# Side chains at the interface of a minibinder and the ATP synthase epsilon chain

The target is the epsilon chain of ATP synthase, a subunit of the enzyme's central stalk. The site consists mostly of beta strands and their adjoining loops, with a mix of nonpolar, hydroxyl-bearing and charged side chains.

Target sequence: MAELNVDLVAADRKVWSGAAREVSAPSADGQIGILAGHTPLLAVLRPGTVKVSTAPGQVAVEARVTGGFVSVDGDVVTIVVDGIDEPSEAAHA

Starting sequence of the 92-residue helical binder: SEEEEKIELKELALELAEEQLKELGMDKAPWKIFVAIYYRSAQLALLLGGDEKKLIKAIKKVIKRAKGLDPNKEFQEIVVEAAKMAKEIAAQ

All structures and binding outcomes here are computed, and none comes from an experiment. Each trial makes one or more substitutions in the template, meaning the best binder design so far, and is compared with it.

## The contact faces of helices 1, 2 and 4

Trial 1. What happens when Gln76, on helix 4, changes to Arg?

Result: Predicted binding is about the same, and the template stays. Gln76 lies against target Arg13. The variant cannot be placed reliably on the target, so the arginine's contacts are unknown.

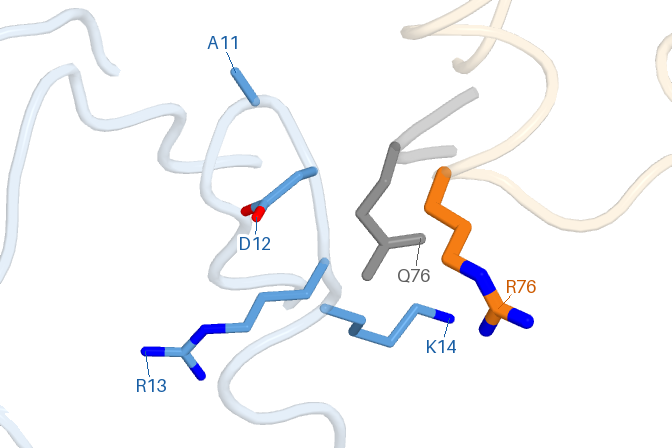
Gln76 to Arg near target Arg13 and Lys14, with the old side chain gray, the new one orange and target residues blue. In every panel, a dashed line is a polar contact in that particular model; the text follows the consensus of the predictions, so the two can differ.

Trial 2. How does Leu14 to Tyr, on helix 1, fare?

Result: It ranks lower. Leu14 sits against target Leu42 and Phe69. The variant's placement is uncertain, but a larger ring with a polar tip may fit this nonpolar patch poorly.

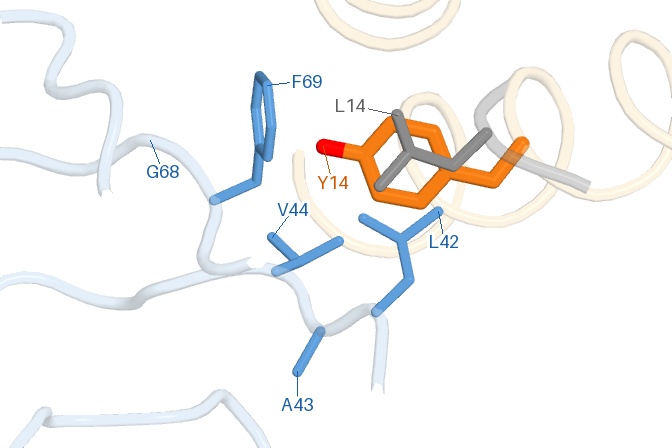
Leu14 to Tyr beside target Leu42, Val44 and Phe69.

Trial 3. What does Val35 to Thr do on helix 2?

Result: The ranking hardly moves, so Val35 stays. Valine touches target Thr78 and Val80. Threonine's similar shape may make it acceptable, though no dependable model shows its contacts.

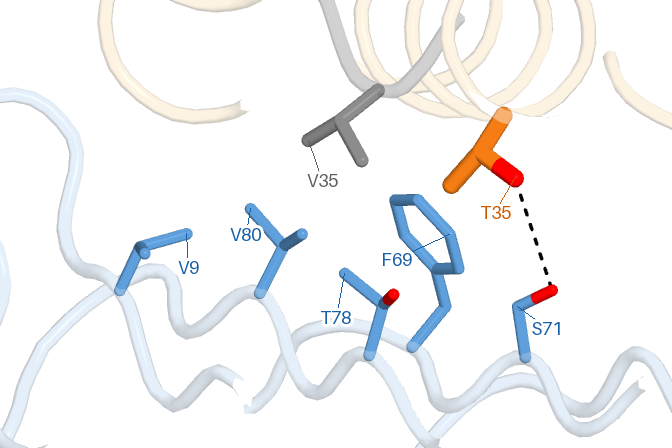
Val35 to Thr with target Ser71, Thr78 and Val80.

Trial 4. What follows from pairing Lys10 to Leu on helix 1 with Phe75 to Ile on helix 4?

Result: Predicted binding is essentially unchanged, and neither is kept. Lys10 touches target Val44 and forms a salt bridge with target Asp82, while Phe75 meets target Val9. Leucine cannot form that bridge, but the variant's position is too uncertain to explain why no penalty appears.

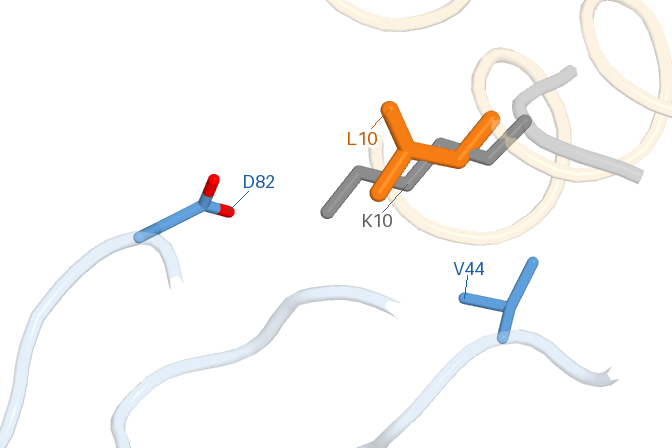
Lys10 to Leu near target Val44 and Asp82.

Trial 5. How does Glu11 to Leu, on helix 1, compare?

Result: It ranks about level and is not adopted. Both side chains rest on target Val44, suggesting that this contact needs no charge. Elsewhere, binder Phe75 gains target Thr78 while binder Val79 loses target Ala11.

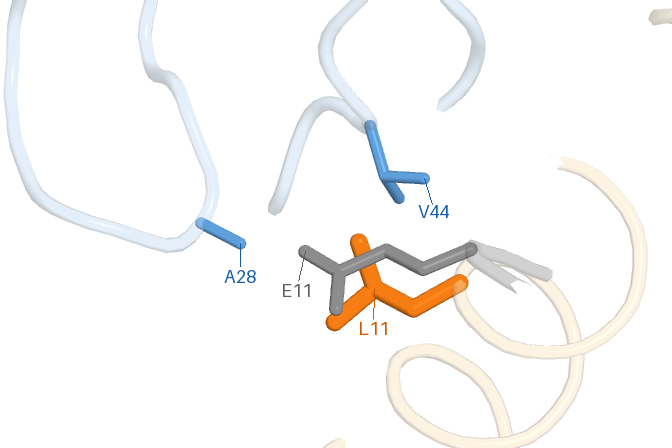
Glu11 to Leu beside target Ala28 and Val44.

Trial 6. What is the effect of Glu3 to Lys, early in helix 1?

Result: The variant is a poorer predicted binder. Glu3 only grazes target Pro47, and the lysine variant has no reliable placement, so the contacts leave this drop unexplained.

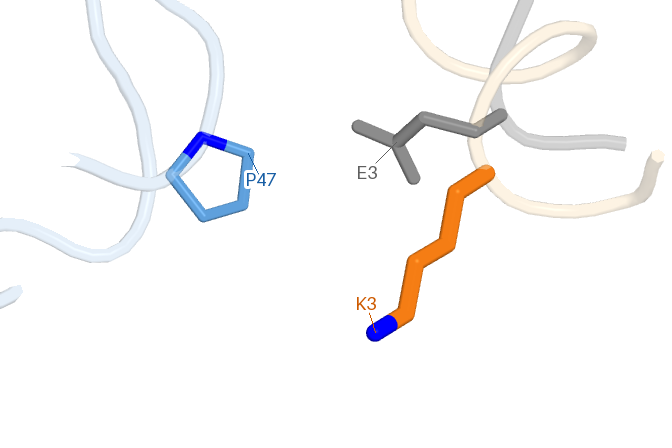
Glu3 to Lys near target Pro47.

## Helix 2 and neighboring helix 1

Trial 7. What happens with Trp31 to Lys, on helix 2?

Result: Predicted binding improves, and this becomes the template. Tryptophan lies against target Asp7 and Thr78, whereas lysine meets target Val76. Binder Phe75 also gains target Thr78, and binder Val79 loses target Ala11. A flexible, positive side chain may suit a surface bordered by target Asp7 and Asp73, although no salt bridge is seen.

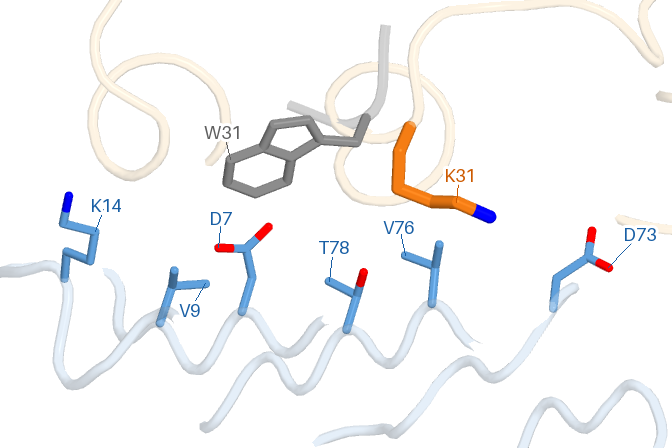
Trp31 to Lys among target Asp7, Asp73, Val76 and Thr78.

Trial 8. How do Ile7 to Gln on helix 1 and Tyr38 to Arg on helix 2 fare together?

Result: The pair ranks far lower. Ile7 contacts target Val44 and Arg46, and Tyr38 covers target Leu42 and Phe69. No trustworthy arrangement emerges for the variant. Losing nonpolar packing is a plausible cause, but neither substitution can be singled out.

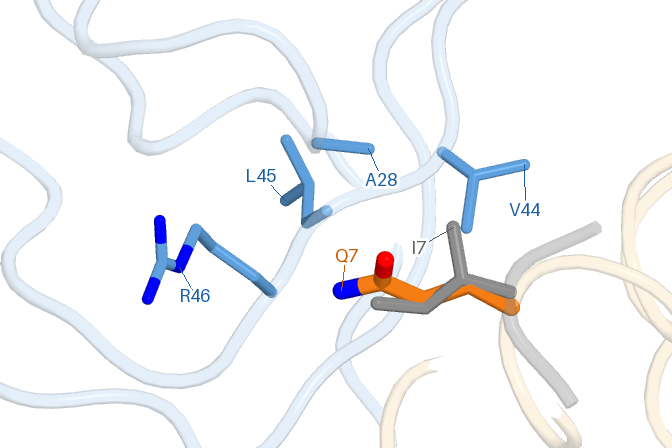
Ile7 to Gln near target Val44 and Arg46.

Trial 9. What does Phe34 to Arg do on helix 2?

Result: It gives a far better predicted binder and is carried forward. Phe34 has no consistent target partner, but arginine forms a salt bridge with target Asp73, which probably drives the gain. The model also adds contacts from binder Leu14 to target Phe69 and binder Glu18 to target Leu42, plus a hydrogen bond from binder Lys31 to the backbone of target Ser71.

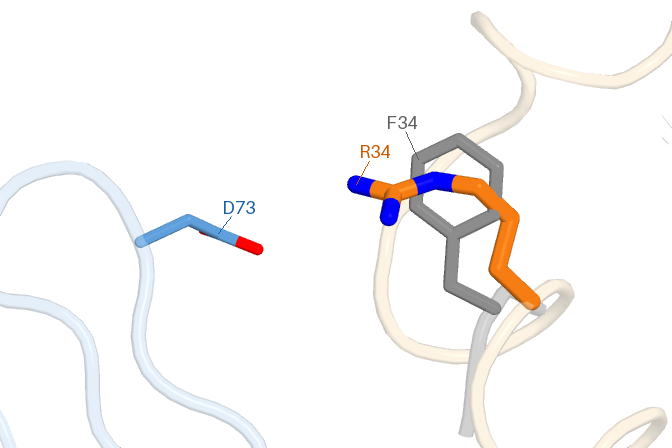
Phe34 to Arg beside target Asp73.

## Helices 4 and 2 across the strands

Trial 10. What comes of Glu74 to Lys, in a loop, together with Phe75 to Met on helix 4?

Result: The variant ranks higher, and both enter the template. Glu74's salt bridge with target Lys14 gives way to two nearby positive charges, normally a cost. However, Met75 reaches target Asp7, Val9 and Thr78, where phenylalanine rests mainly on Val9. Binder Gln76 gains target Val9 and a hydrogen bond to the backbone of target Ala11, and binder Val79 gains target Val80. Closer seating of helix 4 may outweigh the repulsion, though neither substitution is tested alone.

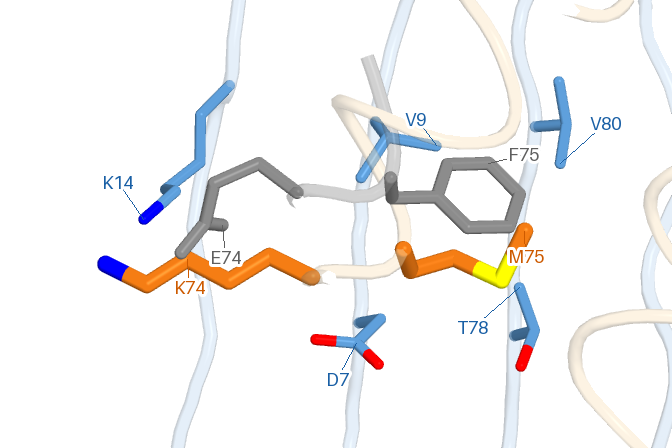
Glu74 to Lys and Phe75 to Met with target Asp7, Val9, Lys14 and Thr78.

Trial 11. How does Val35 to Asp, on helix 2, compare?

Result: Predicted binding stays about level, so the template keeps valine. Val35 touches target Phe69 and Thr78, while aspartate keeps the Thr78 contact and hydrogen bonds to target Ser71 and Thr78. Binder Lys31 gains target Val72 and trades a hydrogen bond to the target's Val76 backbone for one to Thr78. Binder Leu14 loses target Phe69. These gains and losses may cancel.

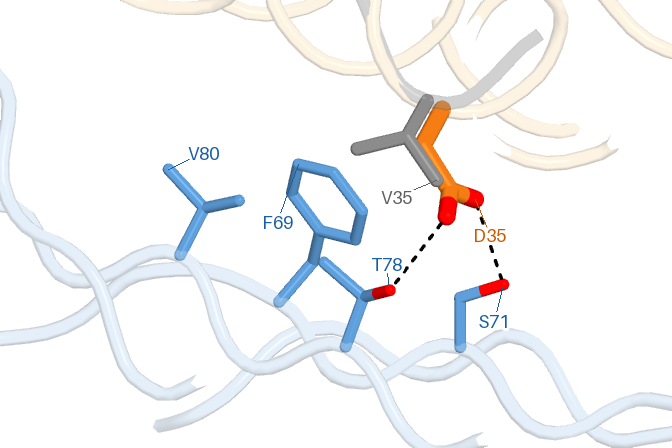
Val35 to Asp near target Phe69, Ser71 and Thr78.

Trial 12. What happens when helix 4 takes both Met75 to Asn and Gln76 to Thr?

Result: Predicted binding is reduced. Asn75 hydrogen bonds to target Asp7 but gives up methionine's packing against target Asp7, Val9 and Thr78. Thr76 still touches target Val9, Arg13 and Lys14, yet lacks glutamine's bond to the target's Ala11 backbone. Either loss could matter.

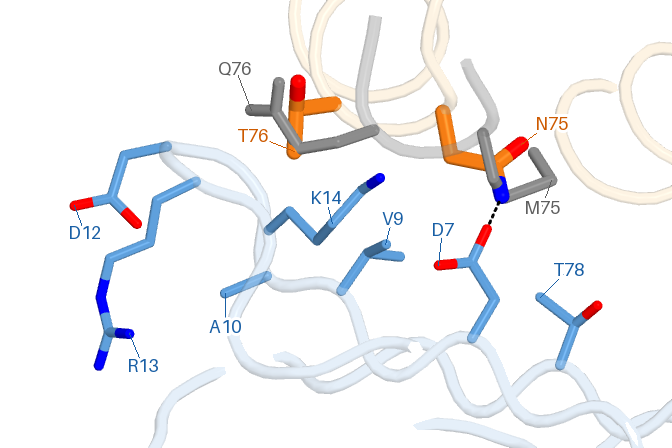
Met75 to Asn and Gln76 to Thr with target Asp7, Val9, Arg13 and Lys14.

## Around target Leu42, Val44 and Phe69

Trial 13. How do Tyr38 to Val and Tyr39 to Val fare together on helix 2?

Result: This is a far poorer predicted binder. The valines keep the tyrosines' partners: target Leu42 and Phe69 for position 38, and target Phe69 and Val80 for position 39. Small side chains presumably cover this patch less fully. Although binder Ala42 gains target Phe69, binder Val35 loses it, binder Glu18 leaves target Leu42, and binder Lys31 loses a hydrogen bond to target Ser71.

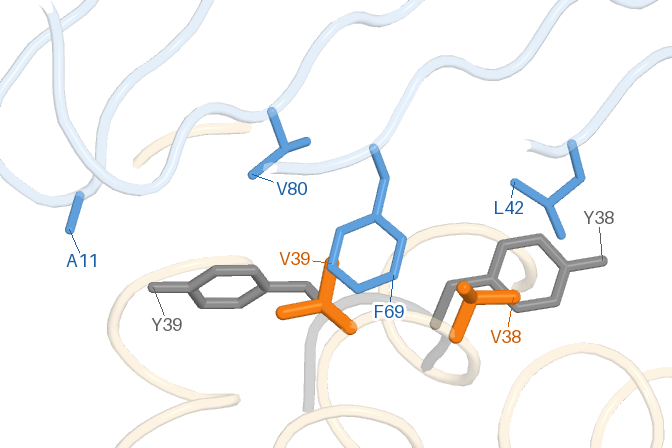
Tyr38 to Val and Tyr39 to Val beside target Leu42, Phe69 and Val80.

Trial 14. What does Tyr38 to Pro do by itself?

Result: It ranks far lower. Proline retains target Leu42 but not Phe69. Binder Leu14 also loses target Phe69, and binder Lys31 loses its hydrogen bonds to target Ser71. Besides removing the aromatic ring, proline may distort helix 2, since it lacks a backbone hydrogen bond donor.

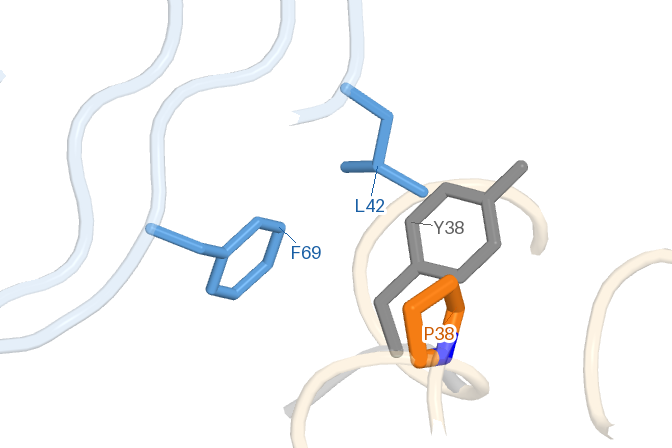
Tyr38 to Pro with target Leu42 and Phe69.

Trial 15. What is the effect of Lys10 to Ser with Glu18 to Ser, both on helix 1?

Result: Predicted binding falls. Ser10 still touches target Val44 but loses the salt bridge to target Asp82. Ser18 only brushes target Leu42, where glutamate rests against it, and binder Ile7 loses target Val44. Because trial 4 removes Lys10 without a net penalty, reduced packing may matter more than the bridge.

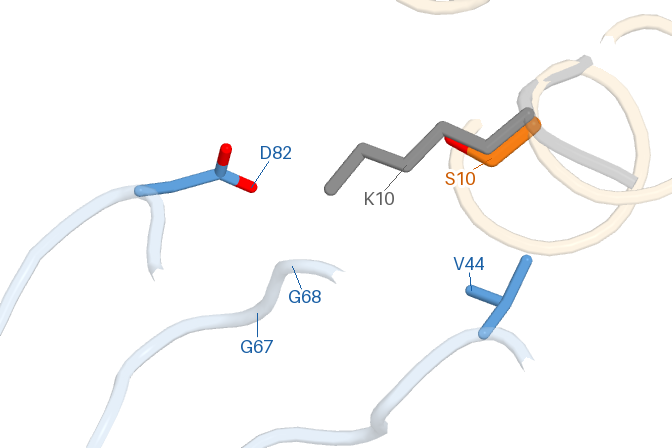
Lys10 to Ser near target Val44 and Asp82.

## Helix 2 opposite target Ser71 and Thr78

Trial 16. What happens when Val35 to Asp comes with Arg40 to Ala, also on helix 2?

Result: The pair ranks higher and becomes the template. Asp35 again exchanges valine's contact with target Phe69 for hydrogen bonds to target Ser71 and Thr78, and binder Lys31 shifts as in trial 11. Since Asp35 alone leaves the ranking level, Ala40 appears to make the difference, by itself or with Asp35. The contacts do not show why, as neither Arg40 nor Ala40 consistently touches the target.

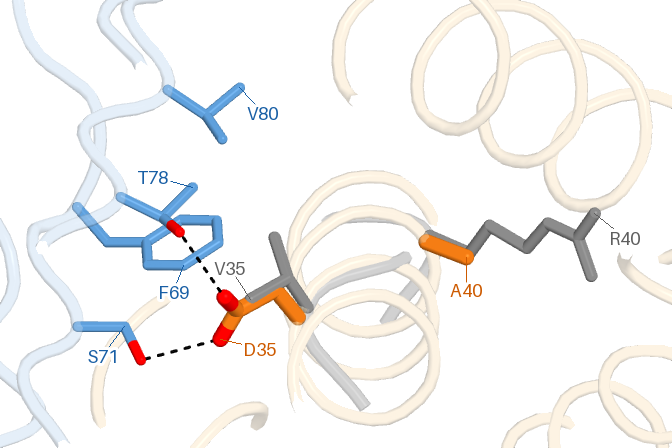
Val35 to Asp and Arg40 to Ala with target Phe69, Ser71 and Thr78.

Trial 17. How does Asp35 to Leu fare?

Result: It makes a poorer predicted binder, so Asp35 stays. Leucine lies against target Phe69 and Thr78 but cannot make aspartate's hydrogen bonds. Binder Lys31 loses its bonds to target Ser71, and binder Glu18 loses target Leu42. Nonpolar valine matches both threonine and aspartate in earlier trials, so leucine's bulk may be the problem.

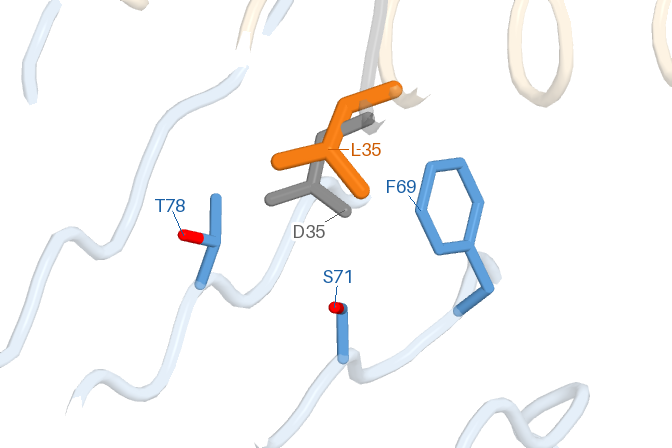
Asp35 to Leu beside target Phe69, Ser71 and Thr78.

## The whole interface

The best design comes from trial 16. It carries Lys31, Arg34, Asp35, Ala40, Lys74 and Met75, ranks far higher than the start, and has a confidently predicted interface.

Final sequence: SEEEEKIELKELALELAEEQLKELGMDKAPKKIRDAIYYASAQLALLLGGDEKKLIKAIKKVIKRAKGLDPNKKMQEIVVEAAKMAKEIAAQ

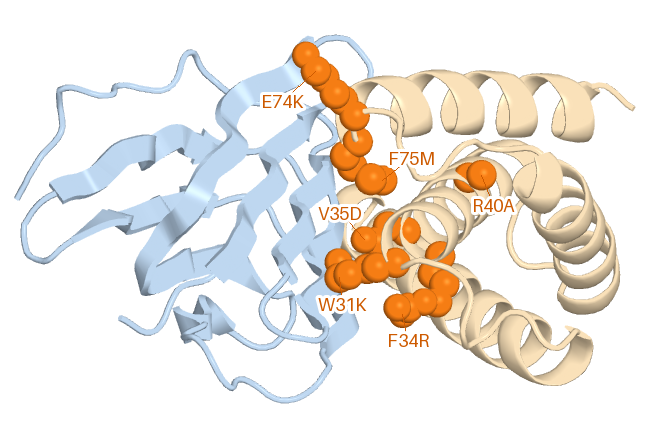
The final complex, with the target pale blue, the binder pale orange and side chains that differ from the start as orange spheres.

The predictions favor broad coverage of target Leu42, Val44, Phe69 and Val80, supplied by aromatic side chains at binder positions 38 and 39 and aliphatic ones at 7 and 14. Beside this patch, they favor binder Arg34 paired with target Asp73, a flexible Lys31 reaching target Ser71 and Thr78, and a compact residue at 35, with Asp35 plus Ala40 ranking best. On helix 4, they favor Met75 spread over target Val9 and its neighbors, with Gln76 bonded to the target backbone. The preferences at 7, 39 and 75 rest only on paired substitutions.

The predictions disfavor proline at binder position 38, bulkier replacements at 14 or 35, and lysine at 3. They also disfavor jointly shortening the side chains at 38 and 39, at 10 and 18, or at 75 and 76, and placing strongly polar residues at both 7 and 38.